Side-chain replacements in a nanobody directed at a winged helix-turn-helix regulator

Target, a winged helix-turn-helix transcriptional regulator from candidate-phyla bacteria: MLLEKQIEKLQKKVRSEESGYPLMFSALGDNGRFAIFKLLTEHKDLCVTDISRILNVSVPAASHQLKVLETAGLVLRERMGQMICYCIKKDDPTVRVLLKMFK

Starting nanobody (VHH): QVQLQESGGGLVQAGGSLRLSCAASGSIEDVRGMTWYRQAPGKQREWVATMLSSGRKHYASSVEGRFTLSRDNAKNTVYLQMNSLKPEDTAVYYCNLSRGGESYWGQGTQVTVSS

Structure prediction before any mutation:
Amino acid sequence: MLLEKQIEKLQKKVRSEESGYPLMFSALGDNGRFAIFKLLTEHKDLCVTDISRILNVSVPAASHQLKVLETAGLVLRERMGQMICYCIKKDDPTVRVLLKMFK
Amino acid sequence: QVQLQESGGGLVQAGGSLRLSCAASGSIEDVRGMTWYRQAPGKQREWVATMLSSGRKHYASSVEGRFTLSRDNAKNTVYLQMNSLKPEDTAVYYCNLSRGGESYWGQGTQVTVSS
């Protein structure tokens, strides 16, 4: 049984904690976005047009799904000349932990 | 940490050829692509050509058919073969490398095409 002071300390801890996991799991909880994320873990130079062709969706649809993954902190957008490409944000400590779950 | 070394610039007469080199060193295992840009005096930097890590090549319309990308994976070097050079190609040419969301630039090499 916790003491009142221990409860108060835990209340402050819960209120002050922020985690990237809820947003990341929400973004990956879609079949299409999960497939995109997995492709990016397996291939290092995929651009929006490649993903559009692989998944047989429009370029705007692929771009939208990639923006959701980017907003969730899972991937980074890279401009290479006239191409827009994405990569895994693998320097992020939370993403690195998440990636271990797919081994 | 990535370091880029550009070379091969110089002075050439119109119609001539030059081959630029961009050698990459350091932590290059996750390189996504290497891109050439150029900047003429008083103008904005413009895209010239991109070599993706898969070997796919893309060119600006102003240079397509005249410039050719190639690479030597053993030397971690991308080449830009520039043929049929025009005075309008006069610029400082910069190599750019993308790795893991980071962008690295060389110091540039001057290409001057005299008429």

The site consists of target strands spanning Leu76 to Ile88, their Gly81–Gln82 turn, loops carrying Lys44, Asp45, Cys47, Lys90 and Asp91, and the helical Asp50. Initially, nanobody Asp30 and Arg32 in CDR1 pair with target Lys90 and Glu78, CDR2 meets target Asp45, Asp50, Met80 and Met83, and framework Trp47 rests on the turn. Numbering runs sequentially along each chain, without an antibody scheme.

All structures and binding effects described here are predictions, and nothing has been measured. Each mutant is compared with the parent sequence, meaning the best design up to that point.

The double mutant S53L/G100D scores below the parent sequence and cannot be placed reliably on the target. Leucine cannot make the hydrogen bond from Ser53 in CDR2 to target Asp45, and aspartate adds charge in CDR3 near target Leu76 and Cys87. Either could be responsible.

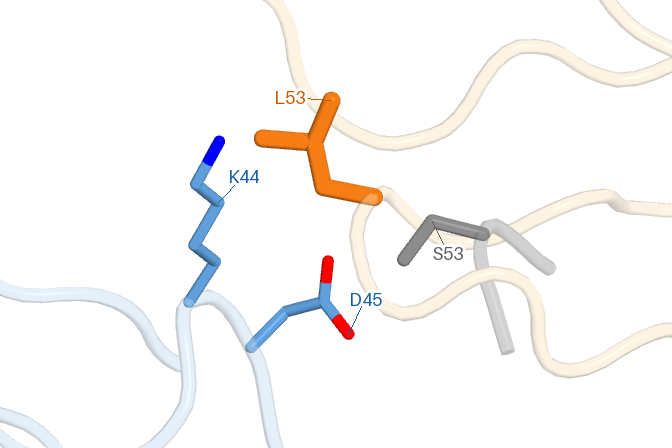
S53L beside target Lys44 and Asp45, with the old side chain gray, the new one orange and target residues blue. Each close-up shows one of several predicted models, with close polar atoms joined by dashes; only those that persist from model to model count as bonds in the text.

R32H is predicted to be harmless, with no real gain. Histidine gives up the salt bridge to target Glu78 and the contact with Lys44, but lies against Glu78, Met80 and Cys87. Packing can apparently stand in for the charge pair, and Arg32 stays.

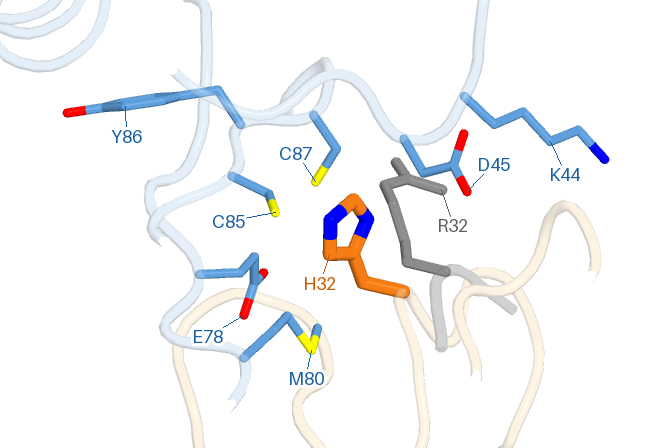
R32H among target Lys44, Glu78, Met80 and Cys87.

G33M, in CDR1, scores far below the parent sequence. Gly33 only grazes target Met80, and with methionine no dependable binding arrangement emerges. There may be no room for a side chain, or the loop may need glycine's backbone freedom.

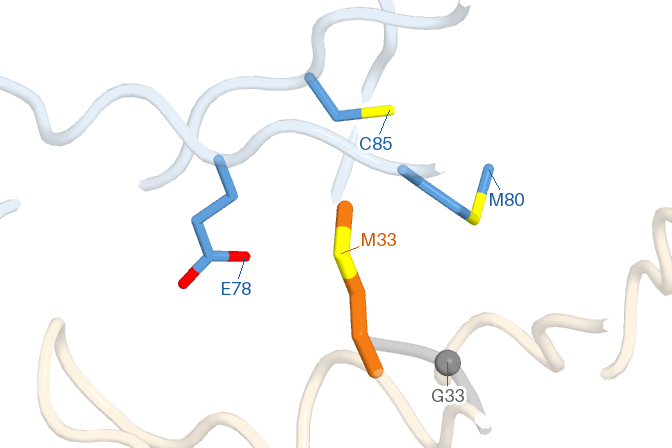
G33M near target Glu78, Met80 and Cys85.

Combining V31H with S53K is predicted to be harmful. Val31 makes only slight contact with target Lys44, while Ser53 hydrogen-bonds to Asp45. Lysine might seem a suitable partner for that aspartate, but the mutant's position on the target is uncertain, so contacts cannot explain the result.

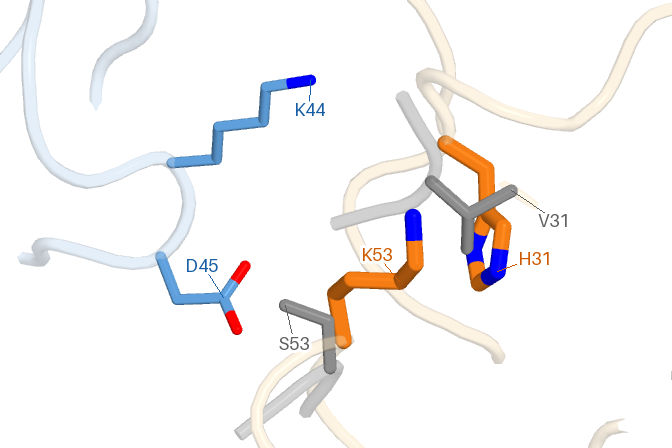
V31H and S53K with target Lys44 and Asp45.

L52F, in CDR2, scores above the parent sequence and is carried forward. Leucine touches target Met80 and Met83, whereas phenylalanine also reaches Asp45, Cys47 and Cys85. The broad ring probably covers this sulfur-rich, largely nonpolar patch more fully. Nanobody Arg32 also gains a hydrogen bond to the backbone of target Tyr86, although Thr50 loses contact with target Met83.

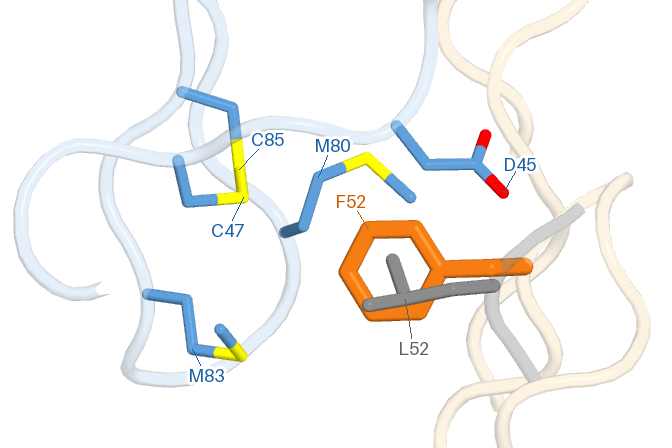
L52F with target Asp45, Cys47, Met80, Met83 and Cys85.

The mutant D30E/R99K scores level with the parent sequence and is set aside. Asp30 now pairs with both Lys44 and Lys90 of the target, and glutamate keeps only the Lys90 bridge. In CDR3, lysine, like Arg99, merely brushes target Glu78. Both replacements preserve charge, which may explain the tolerance.

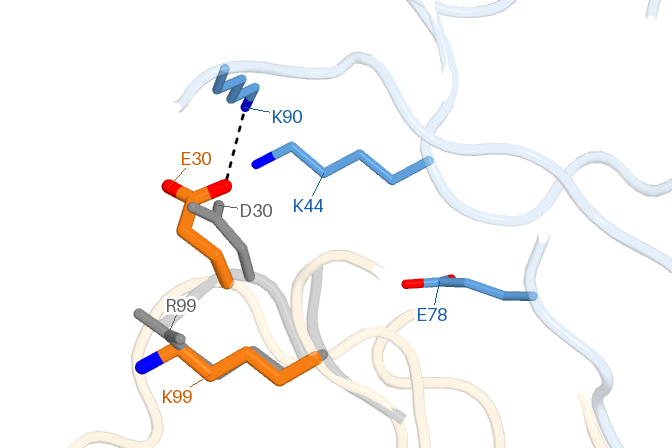
D30E and R99K with target Lys44, Glu78 and Lys90.

G33I is predicted to be very harmful. Replacing the glycine beside target Met80 with a branched side chain leaves no trustworthy model of the complex. Together with the methionine result, this suggests that the position cannot accept bulk.

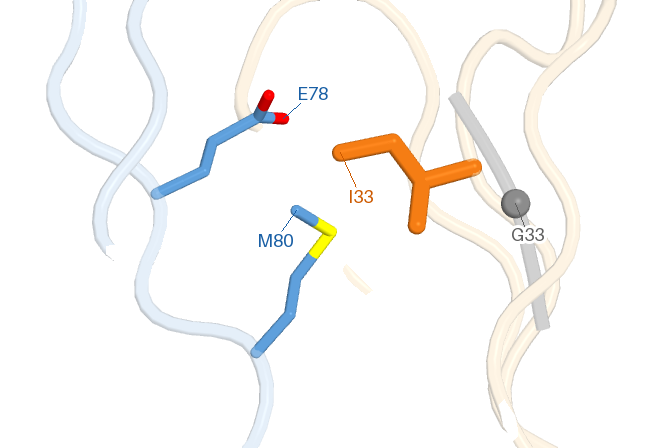
G33I beside target Glu78 and Met80.

With R32Y and S53L together, the mutant scores below the parent sequence. Tyrosine lies against target Glu78 and Cys87 but loses arginine's salt bridge to Glu78, its hydrogen bonds to the Lys44 and Tyr86 backbone, and its packing on Met80 and Cys85. Neither serine nor leucine at position 53 holds a stable contact here. The losses point toward tyrosine, although leucine could contribute indirectly.

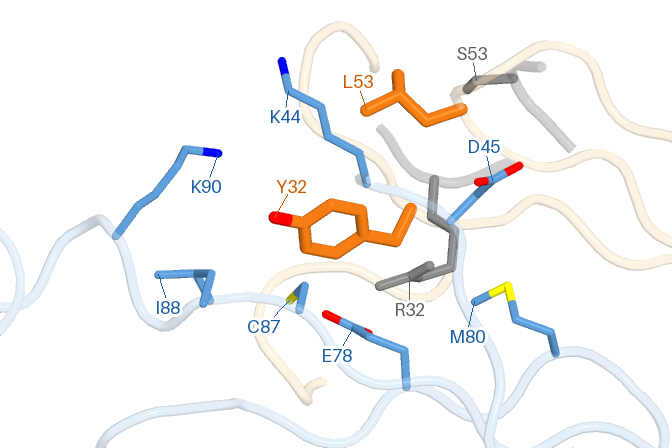
R32Y and S53L with target Lys44, Asp45, Glu78, Met80 and Cys87.

The pair R32I/H58F makes no appreciable predicted difference and is not kept. Isoleucine trades arginine's polar bonds for packing against target Lys44, Glu78 and Met80, while nanobody Ser98 gains a hydrogen bond to Glu78. In CDR2, phenylalanine rests on target Met83 as His58 does. Such compensation may be why losing the arginine costs little.

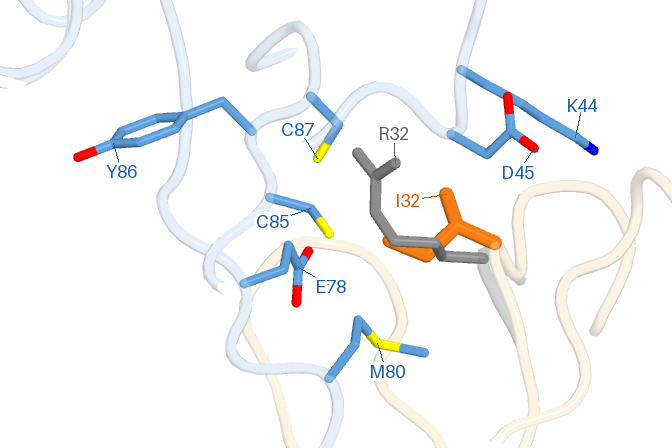
R32I among target Lys44, Glu78, Met80 and Cys85.

R32T with T35Q is predicted to be helpful, and this mutant becomes the parent sequence. Thr32 replaces the salt bridge with a hydrogen bond to target Glu78 and packs against Glu78 and Met80. Also in CDR1, Thr35 scarcely reaches the target, but the longer Gln35 hydrogen-bonds to the backbone of Arg79 and Gly81 and lies against Met80. Nanobody Ser98 and the Arg99 backbone also gain hydrogen bonds to target Glu78. This network plausibly secures the strand, though the credit cannot be divided between the replacements.

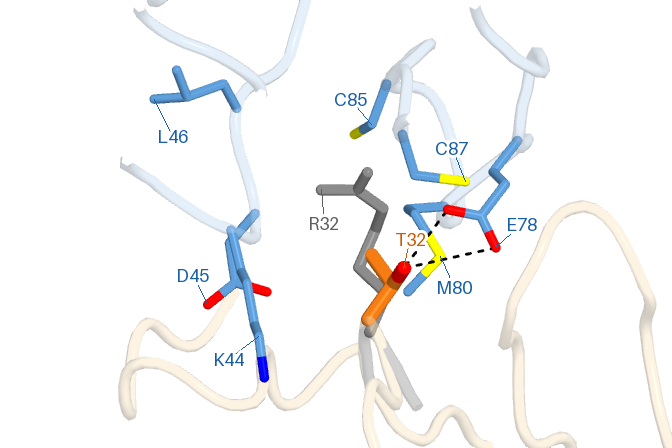
R32T with target Lys44, Glu78, Met80 and Cys85.

H58L with G100Q scores above the parent sequence, and both replacements are retained. Leucine preserves histidine's contact with target Met83, although Phe52 loses its own. Gln100 keeps glycine's backbone hydrogen bond to target Glu78, adds packing against Leu76, Lys90 and Asp91, and hydrogen-bonds to the backbone of Ile88, Lys90 and Asp91. Nanobody Arg99 gains a salt bridge to Asp91. The new contacts suggest glutamine matters more, since its amide can both donate and accept hydrogen bonds, but neither replacement is tested alone.

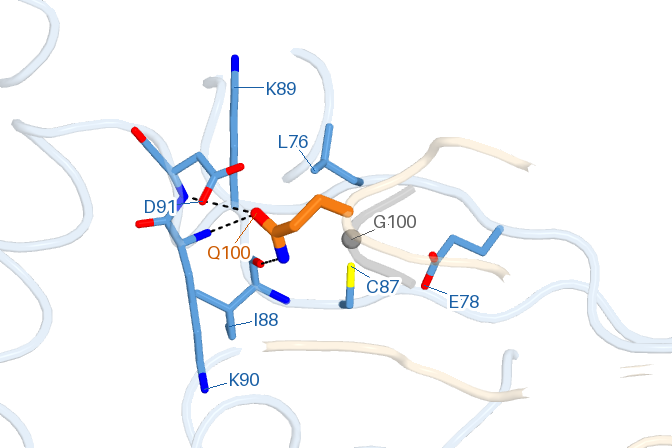
G100Q with target Leu76, Glu78, Ile88, Lys90 and Asp91.

The mutant R56N/Q100E falls far below the parent sequence. In CDR2, Arg56 forms a salt bridge with target Asp50 and a hydrogen bond to the Asp45 backbone, whereas asparagine holds no lasting contact. Glu100 keeps only the backbone bond to target Glu78 and brings negative charge close to Asp91, whose bridge with Arg99 disappears. Both replacements make the nanobody more negative beside acidic target residues, a likely reason for the drop.

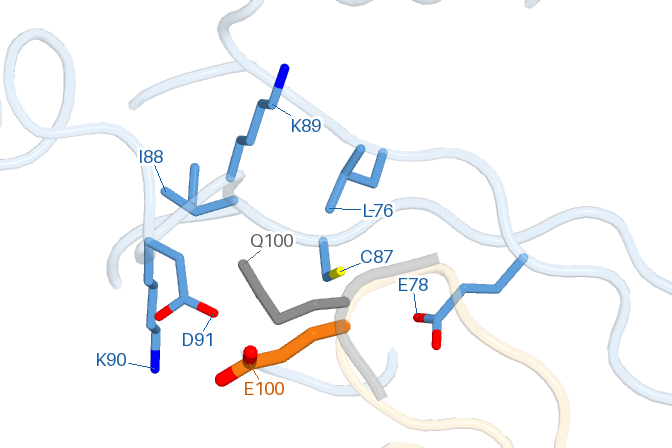
Q100E with target Leu76, Glu78, Ile88, Lys90 and Asp91.

On its own, R56F is predicted to be harmful. The ring finds no stable partner, so arginine's bonds to target Asp45 and Asp50 go unreplaced. Nanobody Phe52 and Ser54 also stop packing against Asp45, and Leu58 leaves target Met83. Arg56 therefore appears to help seat the whole CDR2 loop.

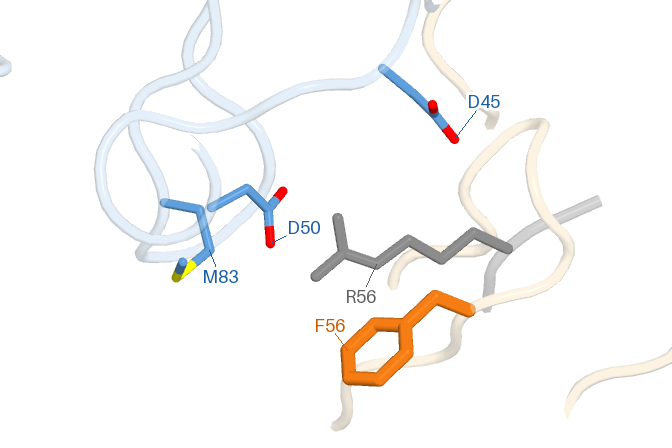
R56F near target Asp45, Asp50 and Met83.

D30S combined with T32E scores below the parent sequence. Serine trades the salt bridge to target Lys90 for a backbone hydrogen bond. Glu32 takes over that bridge, but sets its charge beside target Glu78, where threonine made a hydrogen bond. The backbone bonds from nanobody Arg99, Gln100 and Gly101 to Glu78 vanish, suggesting that repulsion unsettles CDR3.

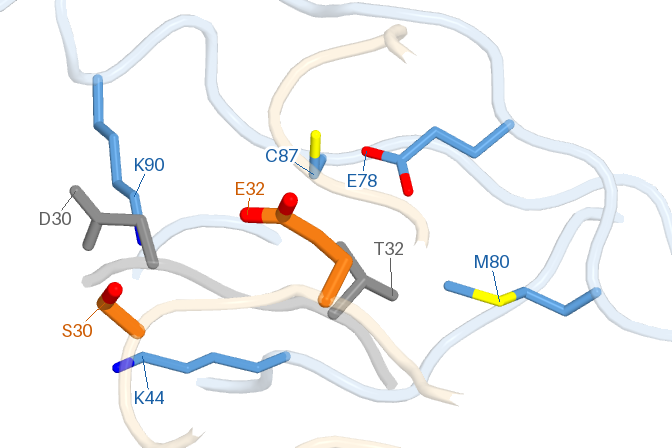
D30S and T32E with target Lys44, Glu78, Met80 and Lys90.

For Q35W, the predicted effect is severely harmful, and the nanobody has no well-defined placement. Tryptophan is probably too large for the space beside target Met80 and unable to reproduce glutamine's hydrogen bonds to the Arg79 and Gly81 backbone.

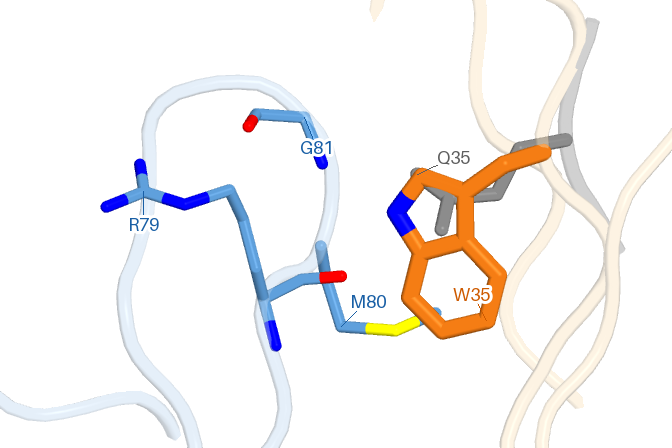
Q35W laid onto the earlier design's pose, with target Arg79, Met80 and Gly81.

Restoring two starting residues, through Q35T and Q100G, gives a mutant that scores far below the parent sequence. Thr35 only skims target Met80 and Gly81, and Gly100 only skims Leu76, Glu78 and Cys87. Both sets of amide hydrogen bonds are lost, along with the bonds from nanobody Ser98 and Arg99 to target Glu78 and the Arg99 bridge to Asp91. This supports the value of the glutamines jointly, without ranking them.

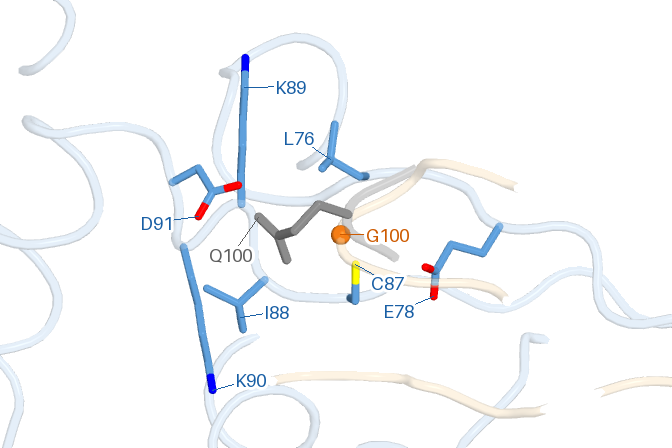
Q100G with target Leu76, Glu78, Cys87, Lys90 and Asp91.

The replacements T32N and S98K together are predicted to be harmful. Asparagine still hydrogen-bonds to target Glu78 but lacks threonine's packing. In CDR3, lysine gives up serine's hydrogen bond to Glu78 and contact with Met80, instead lying along Glu78 and bonding to the target Arg79 backbone. Gln35 loses its own bond to Arg79, so the longer side chain may be displacing a useful contact.

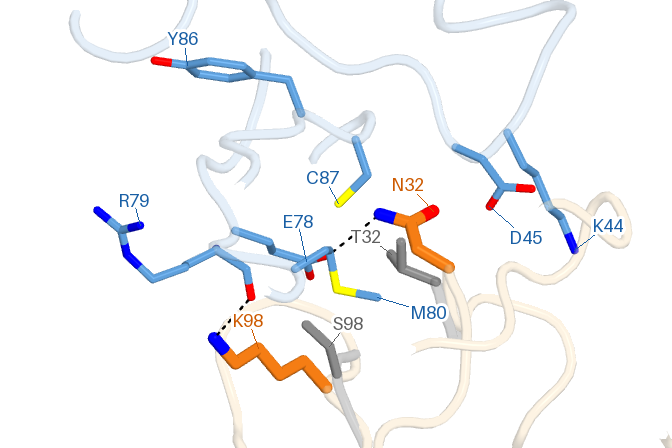
T32N and S98K with target Glu78, Arg79 and Met80.

G33P with Q100M scores far below the parent sequence and yields no credible docked structure. Proline restricts the backbone beside target Met80, and methionine lacks the amide with which Gln100 engages the target's Ile88 to Asp91 stretch. Earlier results at position 33 make proline a suspect, but both may contribute.

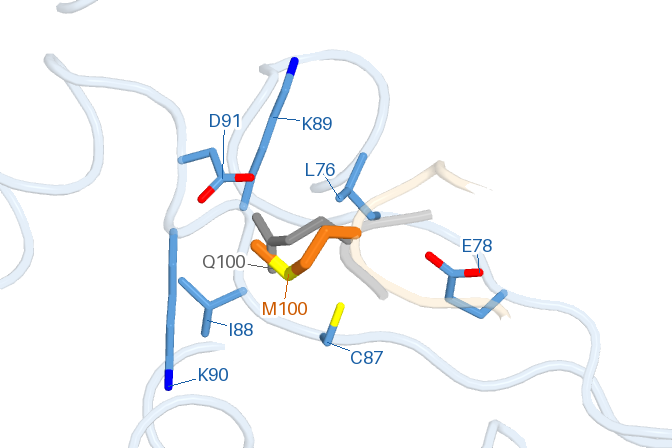
Q100M with target Leu76, Glu78, Ile88, Lys90 and Asp91.

The best design carries R32T, T35Q, L52F, H58L and G100Q. It scores far above the starting nanobody, and its interface is predicted with confidence.

Final nanobody: QVQLQESGGGLVQAGGSLRLSCAASGSIEDVTGMQWYRQAPGKQREWVATMFSSGRKLYASSVEGRFTLSRDNAKNTVYLQMNSLKPEDTAVYYCNLSRQGESYWGQGTQVTVSS

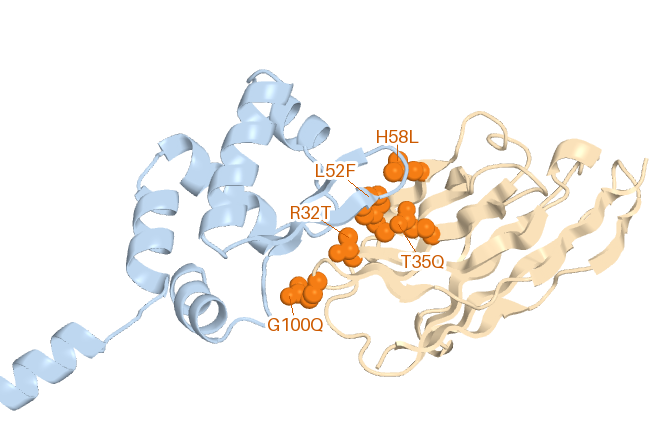
The final complex, with the target pale blue, the nanobody pale orange and side chains that differ from the start as orange spheres.

For this target, the predictions favor long, neutral amides at nanobody positions 35 and 100, which reach the target backbone at Arg79 and Gly81 and at Ile88, Lys90 and Asp91. They favor small hydroxyl side chains at 32 and 98, working with the CDR3 backbone to hold target Glu78. The target's nonpolar patch suits phenylalanine at 52 and accepts leucine at 58, with framework Trp47 covering the turn. Arginine is preferred at 56, facing target Asp45 and Asp50, while Ser54 bonds to Asp45, and Asp30 and Arg99 pair with target Lys90 and Asp91. The predictions argue against replacing Gly33, placing a bulky ring at 35, removing the charge at 56, or adding acidic side chains at 32 or 100, beside target Glu78 and Asp91.